# A minibinder for a DUF2690 domain-containing protein: mutations at a tryptophan-centered interface

The most distinctive residue of this site was a tryptophan, carried on a loop with a serine just before it and an isoleucine and an asparagine just after. The target was the DUF2690 domain-containing protein from Carbonactinospora thermoautotrophica, possibly one domain of it, and the binder was a three-helix minibinder of 73 residues. Structures and binding effects alike were computed in silico, the latter from a model's interface score, and none was measured.

Target sequence: MLAALTLPLTGSVLVSPAAQAGTTATCHAASCHGKDPNLTGCARDARTVKTAYADDLKIELRYSPTCQAAWGRISNGAVEDEVQIQRSDGASFPRTAITSGHDAYTPMVNDAGYTARACGWEYSWINSSACTGWY

Starting binder sequence: VRRLPGMSEAELIRYRLRVAQSRMERVRRKGIGPDDPLMKAYEALEAASEAELDAALDRFERELEEYKRRKLQ

Predicted structure:
Amino acid sequence: MLAALTLPLTGSVLVSPAAQAGTTATCHAASCHGKDPNLTGCARDARTVKTAYADDLKIELRYSPTCQAAWGRISNGAVEDEVQIQRSDGASFPRTAITSGHDAYTPMVNDAGYTARACGWEYSWINSSACTGWY
Amino acid sequence: VRRLPGMSEAELIRYRLRVAQSRMERVRRKGIGPDDPLMKAYEALEAASEAELDAALDRFERELEEYKRRKLQ
Repeated sequence: MLAALTLPLTGSVLVSPAAQAGTTATCHAASCHGKDPNLTGCARDARTVKTAYADDLKIELRYSPTCQAAWGRISNGAVEDEVQIQRSDGASFPRTAITSGHDAYTPMVNDAGYTARACGWEYSWINSSACTGWY
Repeated sequence: VRRLPGMSEAELIRYRLRVAQSRMERVRRKGIGPDDPLMKAYEALEAASEAELDAALDRFERELEEYKRRKLQ
């Protein structure tokens, strides 16, 4: 028994891929929530809107106007130092730790209609912590 | 030192070494004397053979916690 299997041609569904990573933002506000600011392109127009220090750990609140999204970044840290983004309504994600190098950043929160802050924890000196102001 | 799920013993040793190096980088910038027990423990860790690593890491991690306690006083 020889059966020729012919599959019916389906109409082309153009799957619109997200814009190229790093060229245009691929999310806005609610659709950015929980996403990576670099993979989405939101980091390209981001600026630091608030800063704090826990010992030498620099803690930044990053904001993308295009994405209306915010996230936390830490720098000059040590392995196991942590950062967390906190939104005014209590939304957050688990802390992000430095696992290698000196830097880490959080997932984004949808910041449209909210304020946010970033908190950081250092474990290399005296276990201090700090939060930025709200933005 | 955090232990991640599914981490093998060898992976944990390598991670503990990375933590130790990162912490000492910070401590050296703050200033530490050559005779400080933490400095001695780190030097022993750097010189440790494979068979000595676990004990050397245990010693270093204890000395780091003692060092931090001294700084809080």

The tryptophan was W125 of the target, beside S124, I126 and N127. In the starting model, the binder's K30 (helix 1) and Y67, K68 and K71 (helix 3) lay against it, while L72 touched target I126. K30 also formed salt bridges with target D55 and D56.

A second, acidic patch lay on target strands at E80 and E82. Binder R2, in the N-terminal loop, paired with E82 and hydrogen-bonded to E80, and R23 on helix 1 formed a salt bridge with E80. Between these regions, binder Y15, V19 and S22 covered target V79, and R18 reached the backbone of target T99. Each step below changed the best design so far, called the template.

## Step 1: D54→A

D54 sat on binder helix 3 and had no lasting contact with the target. The mutation replaced its acidic side chain with a small, neutral one.

The modelled interface neither improved nor deteriorated, and the template was kept. A54 also made no contact. Elsewhere, binder R2 now lay against target E80, while R23 lost its hydrogen bonds to S124 and to the backbone of V79. The small effect probably reflects the position's distance from the target.

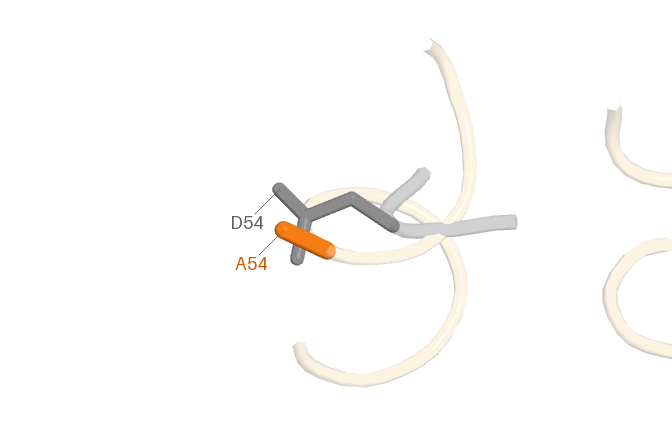
Close-up of D54→A with the old side chain in gray and the new one in orange; no target residue, which would be blue, is close enough to be drawn. Each close-up shows one of several predicted models, with close polar atoms joined by dashes; the text goes by what most predictions agree on, which may be fewer bonds.

## Step 2: R18→K and V27→I

Both residues were on binder helix 1. R18 hydrogen-bonded to the backbone of target T99 and lay against S100; V27 made only marginal contact with target S124.

The pair was predicted to be tolerated, with no meaningful change, so the template stood. K18 kept the hydrogen bond to T99 but lost S100, and I27 stayed at the margin of S124. Both mutations were conservative, one keeping a positive charge and the other a hydrophobic side chain, which may be why little changed.

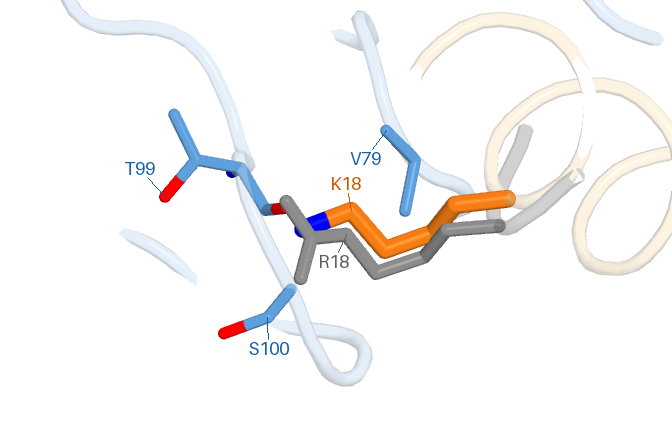
Close-up of R18→K, with target residues V79, T99 and S100.

## Step 3: R18→H and R23→E

This step returned to R18 and added R23, one helical turn further along. The template's R23 formed a salt bridge with target E80, hydrogen-bonded to S124 and to the backbones of V79 and Y123, and lay against Y123 and S124.

The double mutant was far inferior by the score, and it was not carried forward. The model no longer placed the binder with confidence, so no new contacts can be described. R23→E put a negative charge where a positive one had faced target E80, and that repulsion probably contributed, although the share of R18→H is unknown.

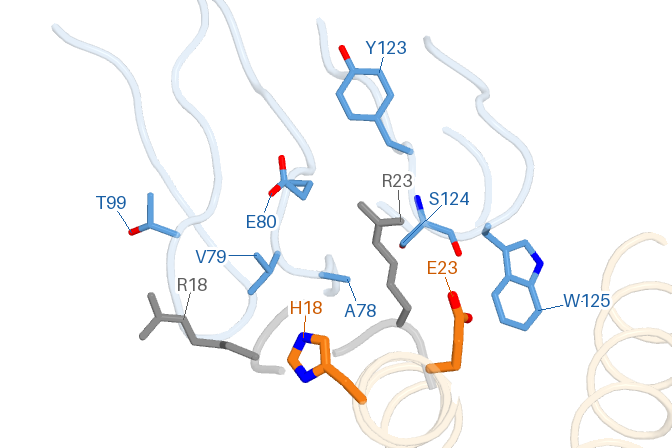
Close-up of R18→H and R23→E, with target residues A78, V79, E80, T99, Y123, S124 and W125.

## Step 4: Y42→F and K71→V

Y42, on binder helix 2, had no lasting contact with the target. K71, on helix 3, lay against target W125.

The double mutant outperformed the template in silico and became the new template. V71 still lay against W125, and F42 remained out of contact. Binder R26 gained a hydrogen bond to target S124, while R23 lost its own bond to S124. A hydrophobic valine plausibly suits the tryptophan better than a charged lysine, but the contribution of Y42→F was not separated.

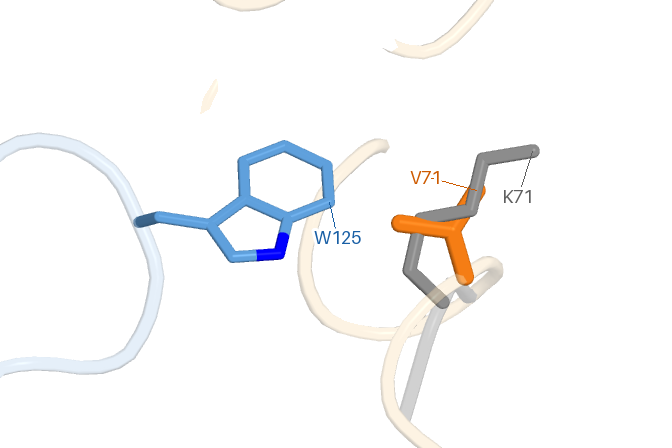
Close-up of K71→V beside target W125, with the old binder laid onto the new pose.

## Step 5: L64→H

L64 was on binder helix 3, two turns before V71, and had no lasting contact with the target. The mutation exchanged a hydrophobic side chain for a polar aromatic one.

H64 was predicted to be advantageous, a plain improvement, and the template now carried it. Its side chain hydrogen-bonded to the backbone of target S124 and lay against that residue. Binder K68 also gained contacts with target N127, and V1 with E80. The new hydrogen bond, which leucine's side chain could not make, is the likeliest reason.

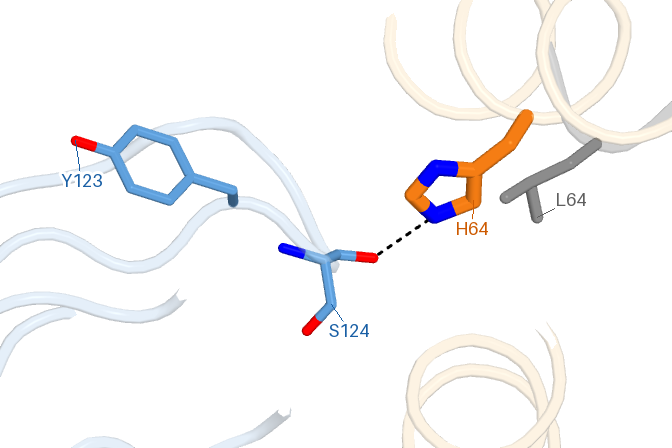
Close-up of L64→H, with target residues Y123 and S124.

## Step 6: Y15→N and V71→S

Y15, on binder helix 1, lay against target V79, E80 and T99. V71, introduced on helix 3 in step 4, touched target W125 and I126.

Together the mutations were predicted to be severely damaging, and the template was retained. N15 lost all lasting contact with the target; S71 kept W125 but lost I126. Both replacements were smaller and more polar, so lost hydrophobic contact is a reasonable explanation, though the pair does not show which position mattered more.

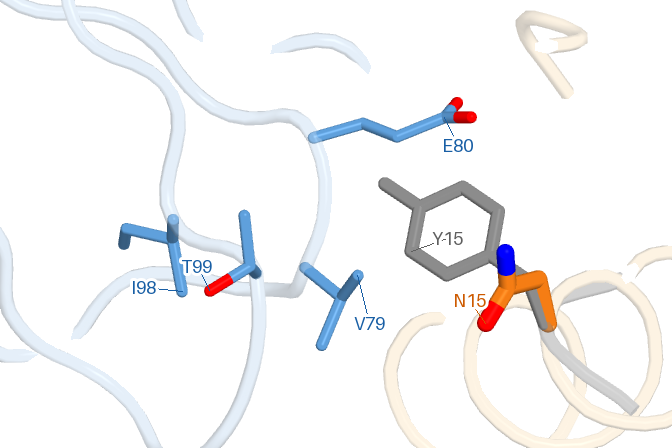
Close-up of Y15→N, with target residues V79, E80, I98 and T99.

## Step 7: V1→L and H64→T

V1, at the start of the binder's N-terminal loop, touched target E80. H64 held the backbone of target S124 by a hydrogen bond and lay against the same residue.

The modelled interface deteriorated sharply, and neither mutation was kept. L1 still touched E80, but T64 made no lasting contact. Threonine is polar too, but it is shorter than histidine and may not have reached S124; any effect of V1→L remains unresolved.

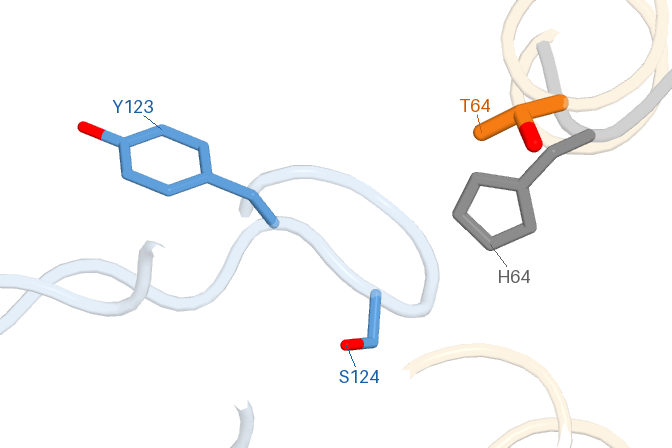
Close-up of H64→T, with target residues Y123 and S124.

## Step 8: R2→W and Y67→F

R2, in the binder's N-terminal loop, formed a backbone hydrogen bond to target E80 and a salt bridge with E82. Y67, on helix 3, lay against target W125.

By the score this variant was level with the template, which did not change. W2 kept the backbone bond but lost the salt bridge, while F67 stayed against W125. Phenylalanine preserved the aromatic ring, which may explain why position 67 accepted it. The contacts do not explain why losing the salt bridge cost so little.

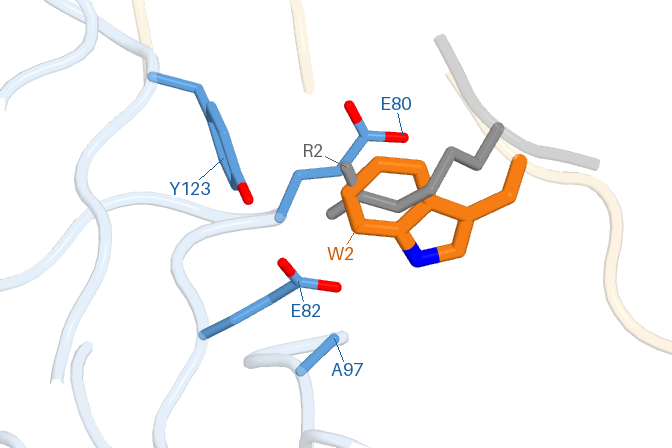
Close-up of R2→W, with target residues E80, E82, A97 and Y123.

## Step 9: L17→K

L17 was on binder helix 1 but had no lasting contact with the target. The mutation exchanged its hydrophobic side chain for a charged one.

It was predicted to be tolerated, without a gain, and the template stayed in place. K17 did not touch the target either, and no other contacts shifted. The position's remoteness from the interface probably explains the neutral result.

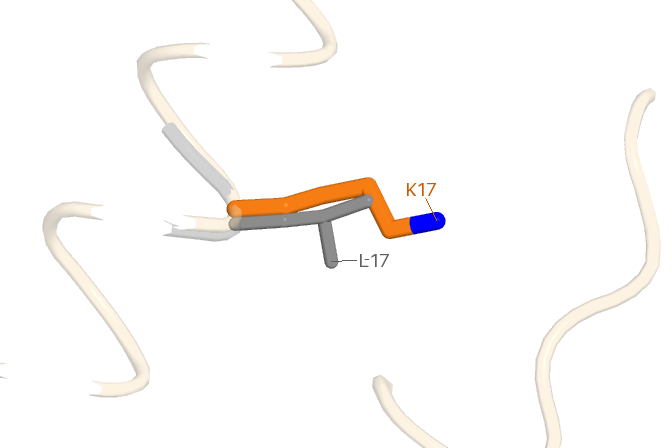
Close-up of L17→K; no target residue is close enough to be drawn.

## Step 10: R2→K and Y15→L

R2 again contributed its backbone hydrogen bond to target E80 and its salt bridge with E82. Y15 covered target V79, E80 and T99.

This pair was predicted to bind far worse and was dropped. The model gave no reliable placement, so the new contacts are unknown. K2 retained the positive charge, whereas L15 gave up an aromatic ring; that loss may have contributed, but the two mutations were not tested apart.

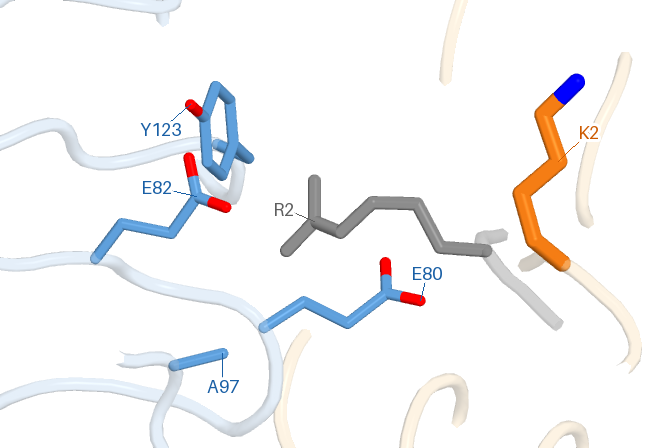
Close-up of R2→K, with target residues E80, E82, A97 and Y123.

## Step 11: F42→Y and H64→F

F42, on binder helix 2, did not contact the target, and this mutation restored the starting residue. H64 made its hydrogen bond to the backbone of target S124 and lay against it.

The variant underperformed the template in silico, a plain loss, and was set aside. F64 still lay against S124 but made no hydrogen bond, and binder K68 lost its bond to the backbone of target Y123. Phenylalanine has an aromatic ring but no polar group to replace histidine's, a likely part of the loss. The reversal at position 42 may also have contributed.

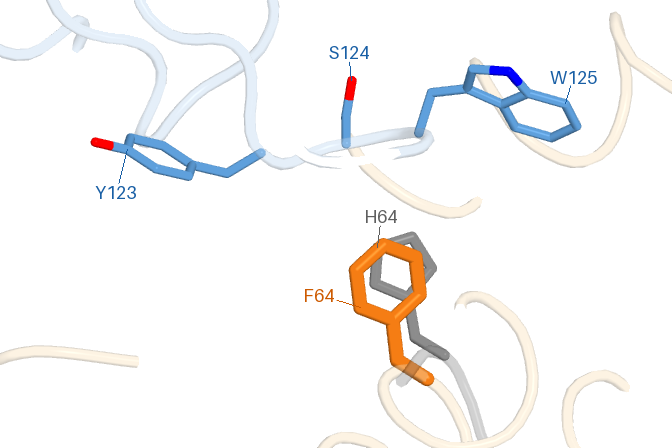
Close-up of H64→F, with target residues Y123, S124 and W125.

## Step 12: R26→L and Y67→W

R26, on binder helix 1, formed a salt bridge with target D55 and hydrogen bonds to S124 and the backbone of N76. Y67 lay against target W125.

The double mutant was far inferior by the score, leaving the template unchanged. L26 touched target S124 and W125 but lost the polar contacts, while W67 remained against W125. Since both new side chains still met the target, the contacts do not settle which mutation caused the loss, or why it was so large.

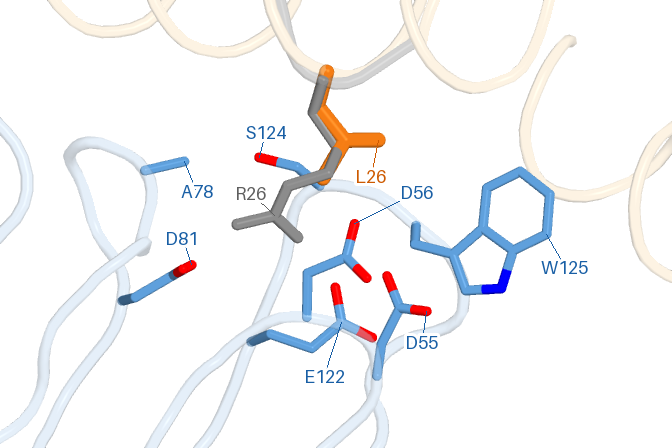
Close-up of R26→L, with target residues D55, D56, A78, D81, E122, S124 and W125.

## Step 13: V19→L and K68→I

V19, on binder helix 1, lay against target V79 and E80. K68, on helix 3, hydrogen-bonded to target N127 and the backbone of Y123, and lay along W125 and N127.

The pair was predicted to be strongly damaging and was not adopted. The binder could not be placed confidently, so no replacement contacts can be given. Isoleucine's side chain cannot form the hydrogen bonds made by K68, a probable contributor, but the effect of V19→L was not isolated.

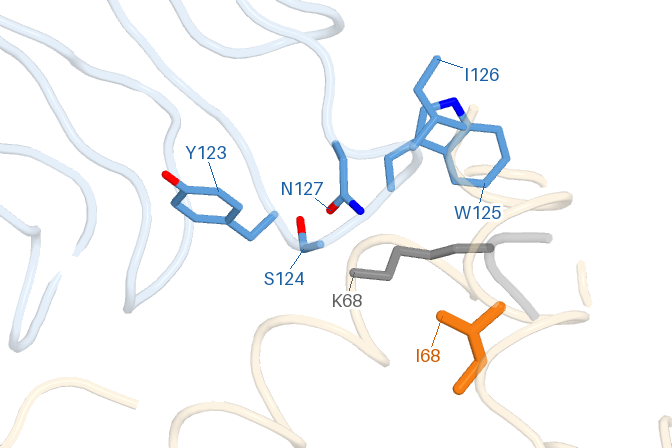
Close-up of K68→I, with the variant laid onto the earlier design's pose and target residues Y123, S124, W125, I126 and N127.

## Step 14: V27→I and F60→Y

V27, on binder helix 1, only grazed target S124. F60, on helix 3, had no lasting contact with the target.

The modelled interface improved plainly, and both mutations entered the template. I27 was still at the edge of S124, and Y60 remained out of contact. Binder Y15 gained a hydrogen bond to target E80, while R26 lost its contacts with S124. These changes do not explain the gain, and the pair does not reveal which mutation produced it.

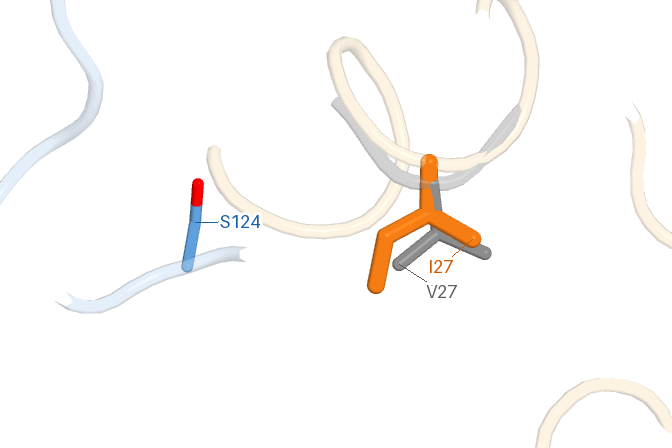
Close-up of V27→I, with target residue S124.

## Step 15: K30→R

K30, on binder helix 1, formed salt bridges with target D55 and D56 and lay against W125. The mutation kept the positive charge but enlarged the group carrying it.

The variant was inferior by the score, and K30 was retained. R30 preserved every listed contact of the lysine, so its own contacts do not explain the decline. Arginine's bulkier end may have fitted less well in this setting.

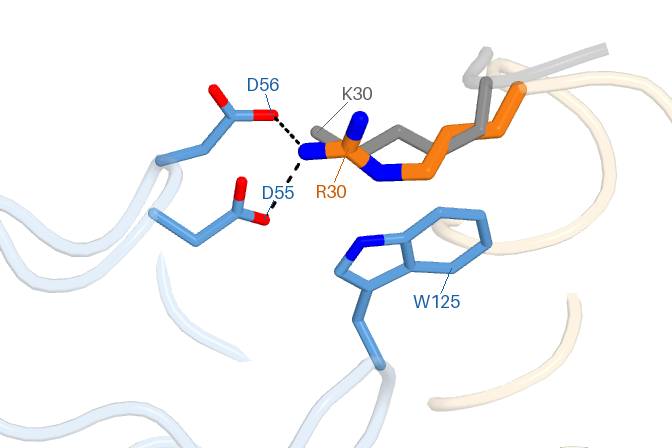
Close-up of K30→R, with target residues D55, D56 and W125.

## Step 16: L12→Y

L12 lay on binder helix 1, without lasting contact with the target. The mutation introduced a larger, aromatic side chain.

No meaningful change was predicted, and the template was left as it was. Y12 did not reach the target. Binder R2 and Y15 lost hydrogen bonds to E80, while R26 gained a salt bridge with D56 and S22 touched A78. These gains and losses may have offset one another.

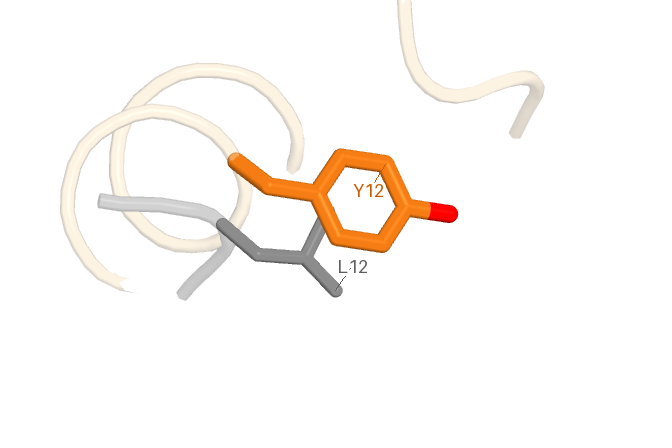
Close-up of L12→Y; no target residue is close enough to be drawn.

## Step 17: R26→V

In the current template, R26 on binder helix 1 hydrogen-bonded to the backbone of target N76. The mutation replaced this long, charged side chain with a compact hydrophobic one.

V26 was predicted to bind better, by a plain margin, and was carried forward. It lay against target S124, while nearby R29 formed a salt bridge with D56 and S22 touched A78. The new salt bridge may have compensated for the charge lost at position 26. The poor result with leucine here came alongside Y67→W, so it does not contradict this one.

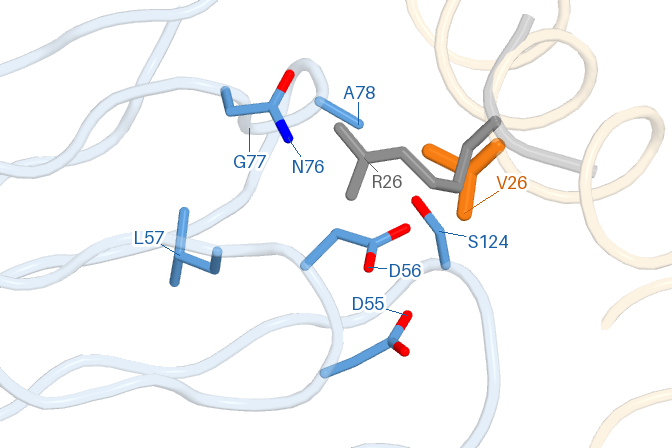
Close-up of R26→V, with target residues D55, D56, L57, N76, G77, A78 and S124.

## Step 18: K68→H

K68, on binder helix 3, hydrogen-bonded to target N127 and the backbone of Y123, and lay against S124, W125 and N127.

Changed alone, it was predicted to be severely damaging, and the lysine stayed. H68 hydrogen-bonded to the backbones of Y123 and W125 and still touched W125, but it lost S124 and N127. Histidine's shorter reach probably accounts for the lost contact with N127.

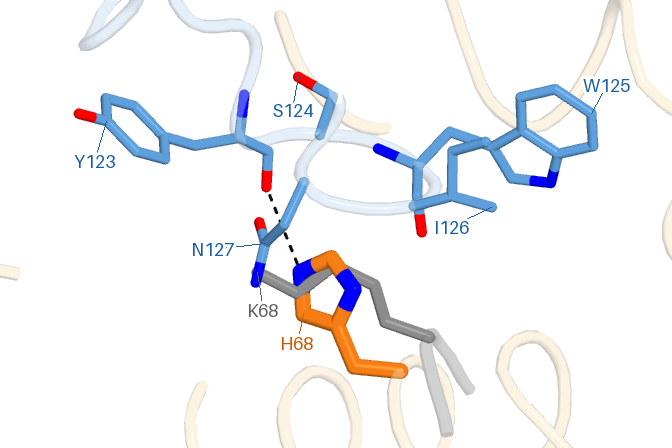
Close-up of K68→H, with target residues Y123, S124, W125, I126 and N127.

## The final design

The best design was the template from step 17, carrying Y42→F, K71→V, L64→H, V27→I, F60→Y and R26→V. It was far superior to the starting binder by the score, and its interface was modelled with confidence.

Final binder sequence: VRRLPGMSEAELIRYRLRVAQSRMEVIRRKGIGPDDPLMKAFEALEAASEAELDAALDRYEREHEEYKRRVLQ

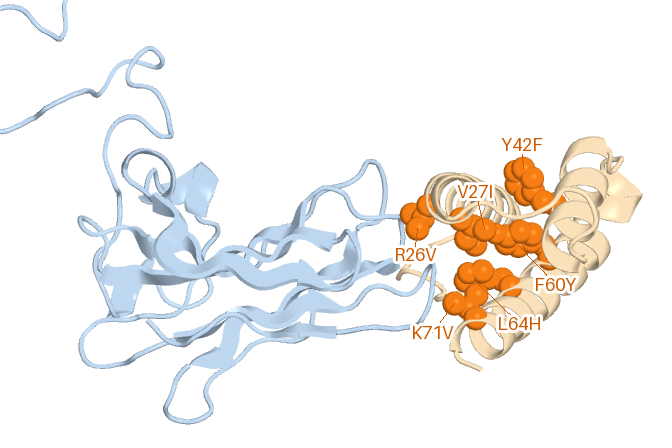
The whole final complex, with the target in pale blue, the binder in pale orange and the side chains that differ from the start as orange spheres.

## What this target wants from a binder

Around target W125, the predictions favored a mixed surface. Position 71 suited hydrophobic valine, although its gain came with Y42→F. Position 67 held an aromatic residue throughout: phenylalanine was tolerated alongside R2→W, while tryptophan appeared only in a failed pair. Position 68 called for lysine, since histidine alone was strongly damaging and isoleucine failed in a pair. Lysine was also preferred to arginine at position 30, beside target D55 and D56.

At target S124, histidine at position 64 was favored for its polar contact. Threonine and phenylalanine did worse, each in a pair. Valine at position 26 helped, but leucine there remains uncertain.

Near target E80, the evidence favored keeping tyrosine at position 15 and positive charge at position 23, though their replacements were always tested in pairs. An acidic residue at position 23 is best avoided. R2 contacted the same patch, yet tryptophan was tolerated there alongside Y67→F, so its salt bridge was not shown to be essential. At position 18, lysine was an acceptable substitute for arginine when paired with V27→I.

Positions 12, 17 and 54, away from the target, accepted the single changes tried. Distance did not make every position neutral, however: the gain from V27→I with F60→Y arose where contact was slight or absent, and its cause remains open.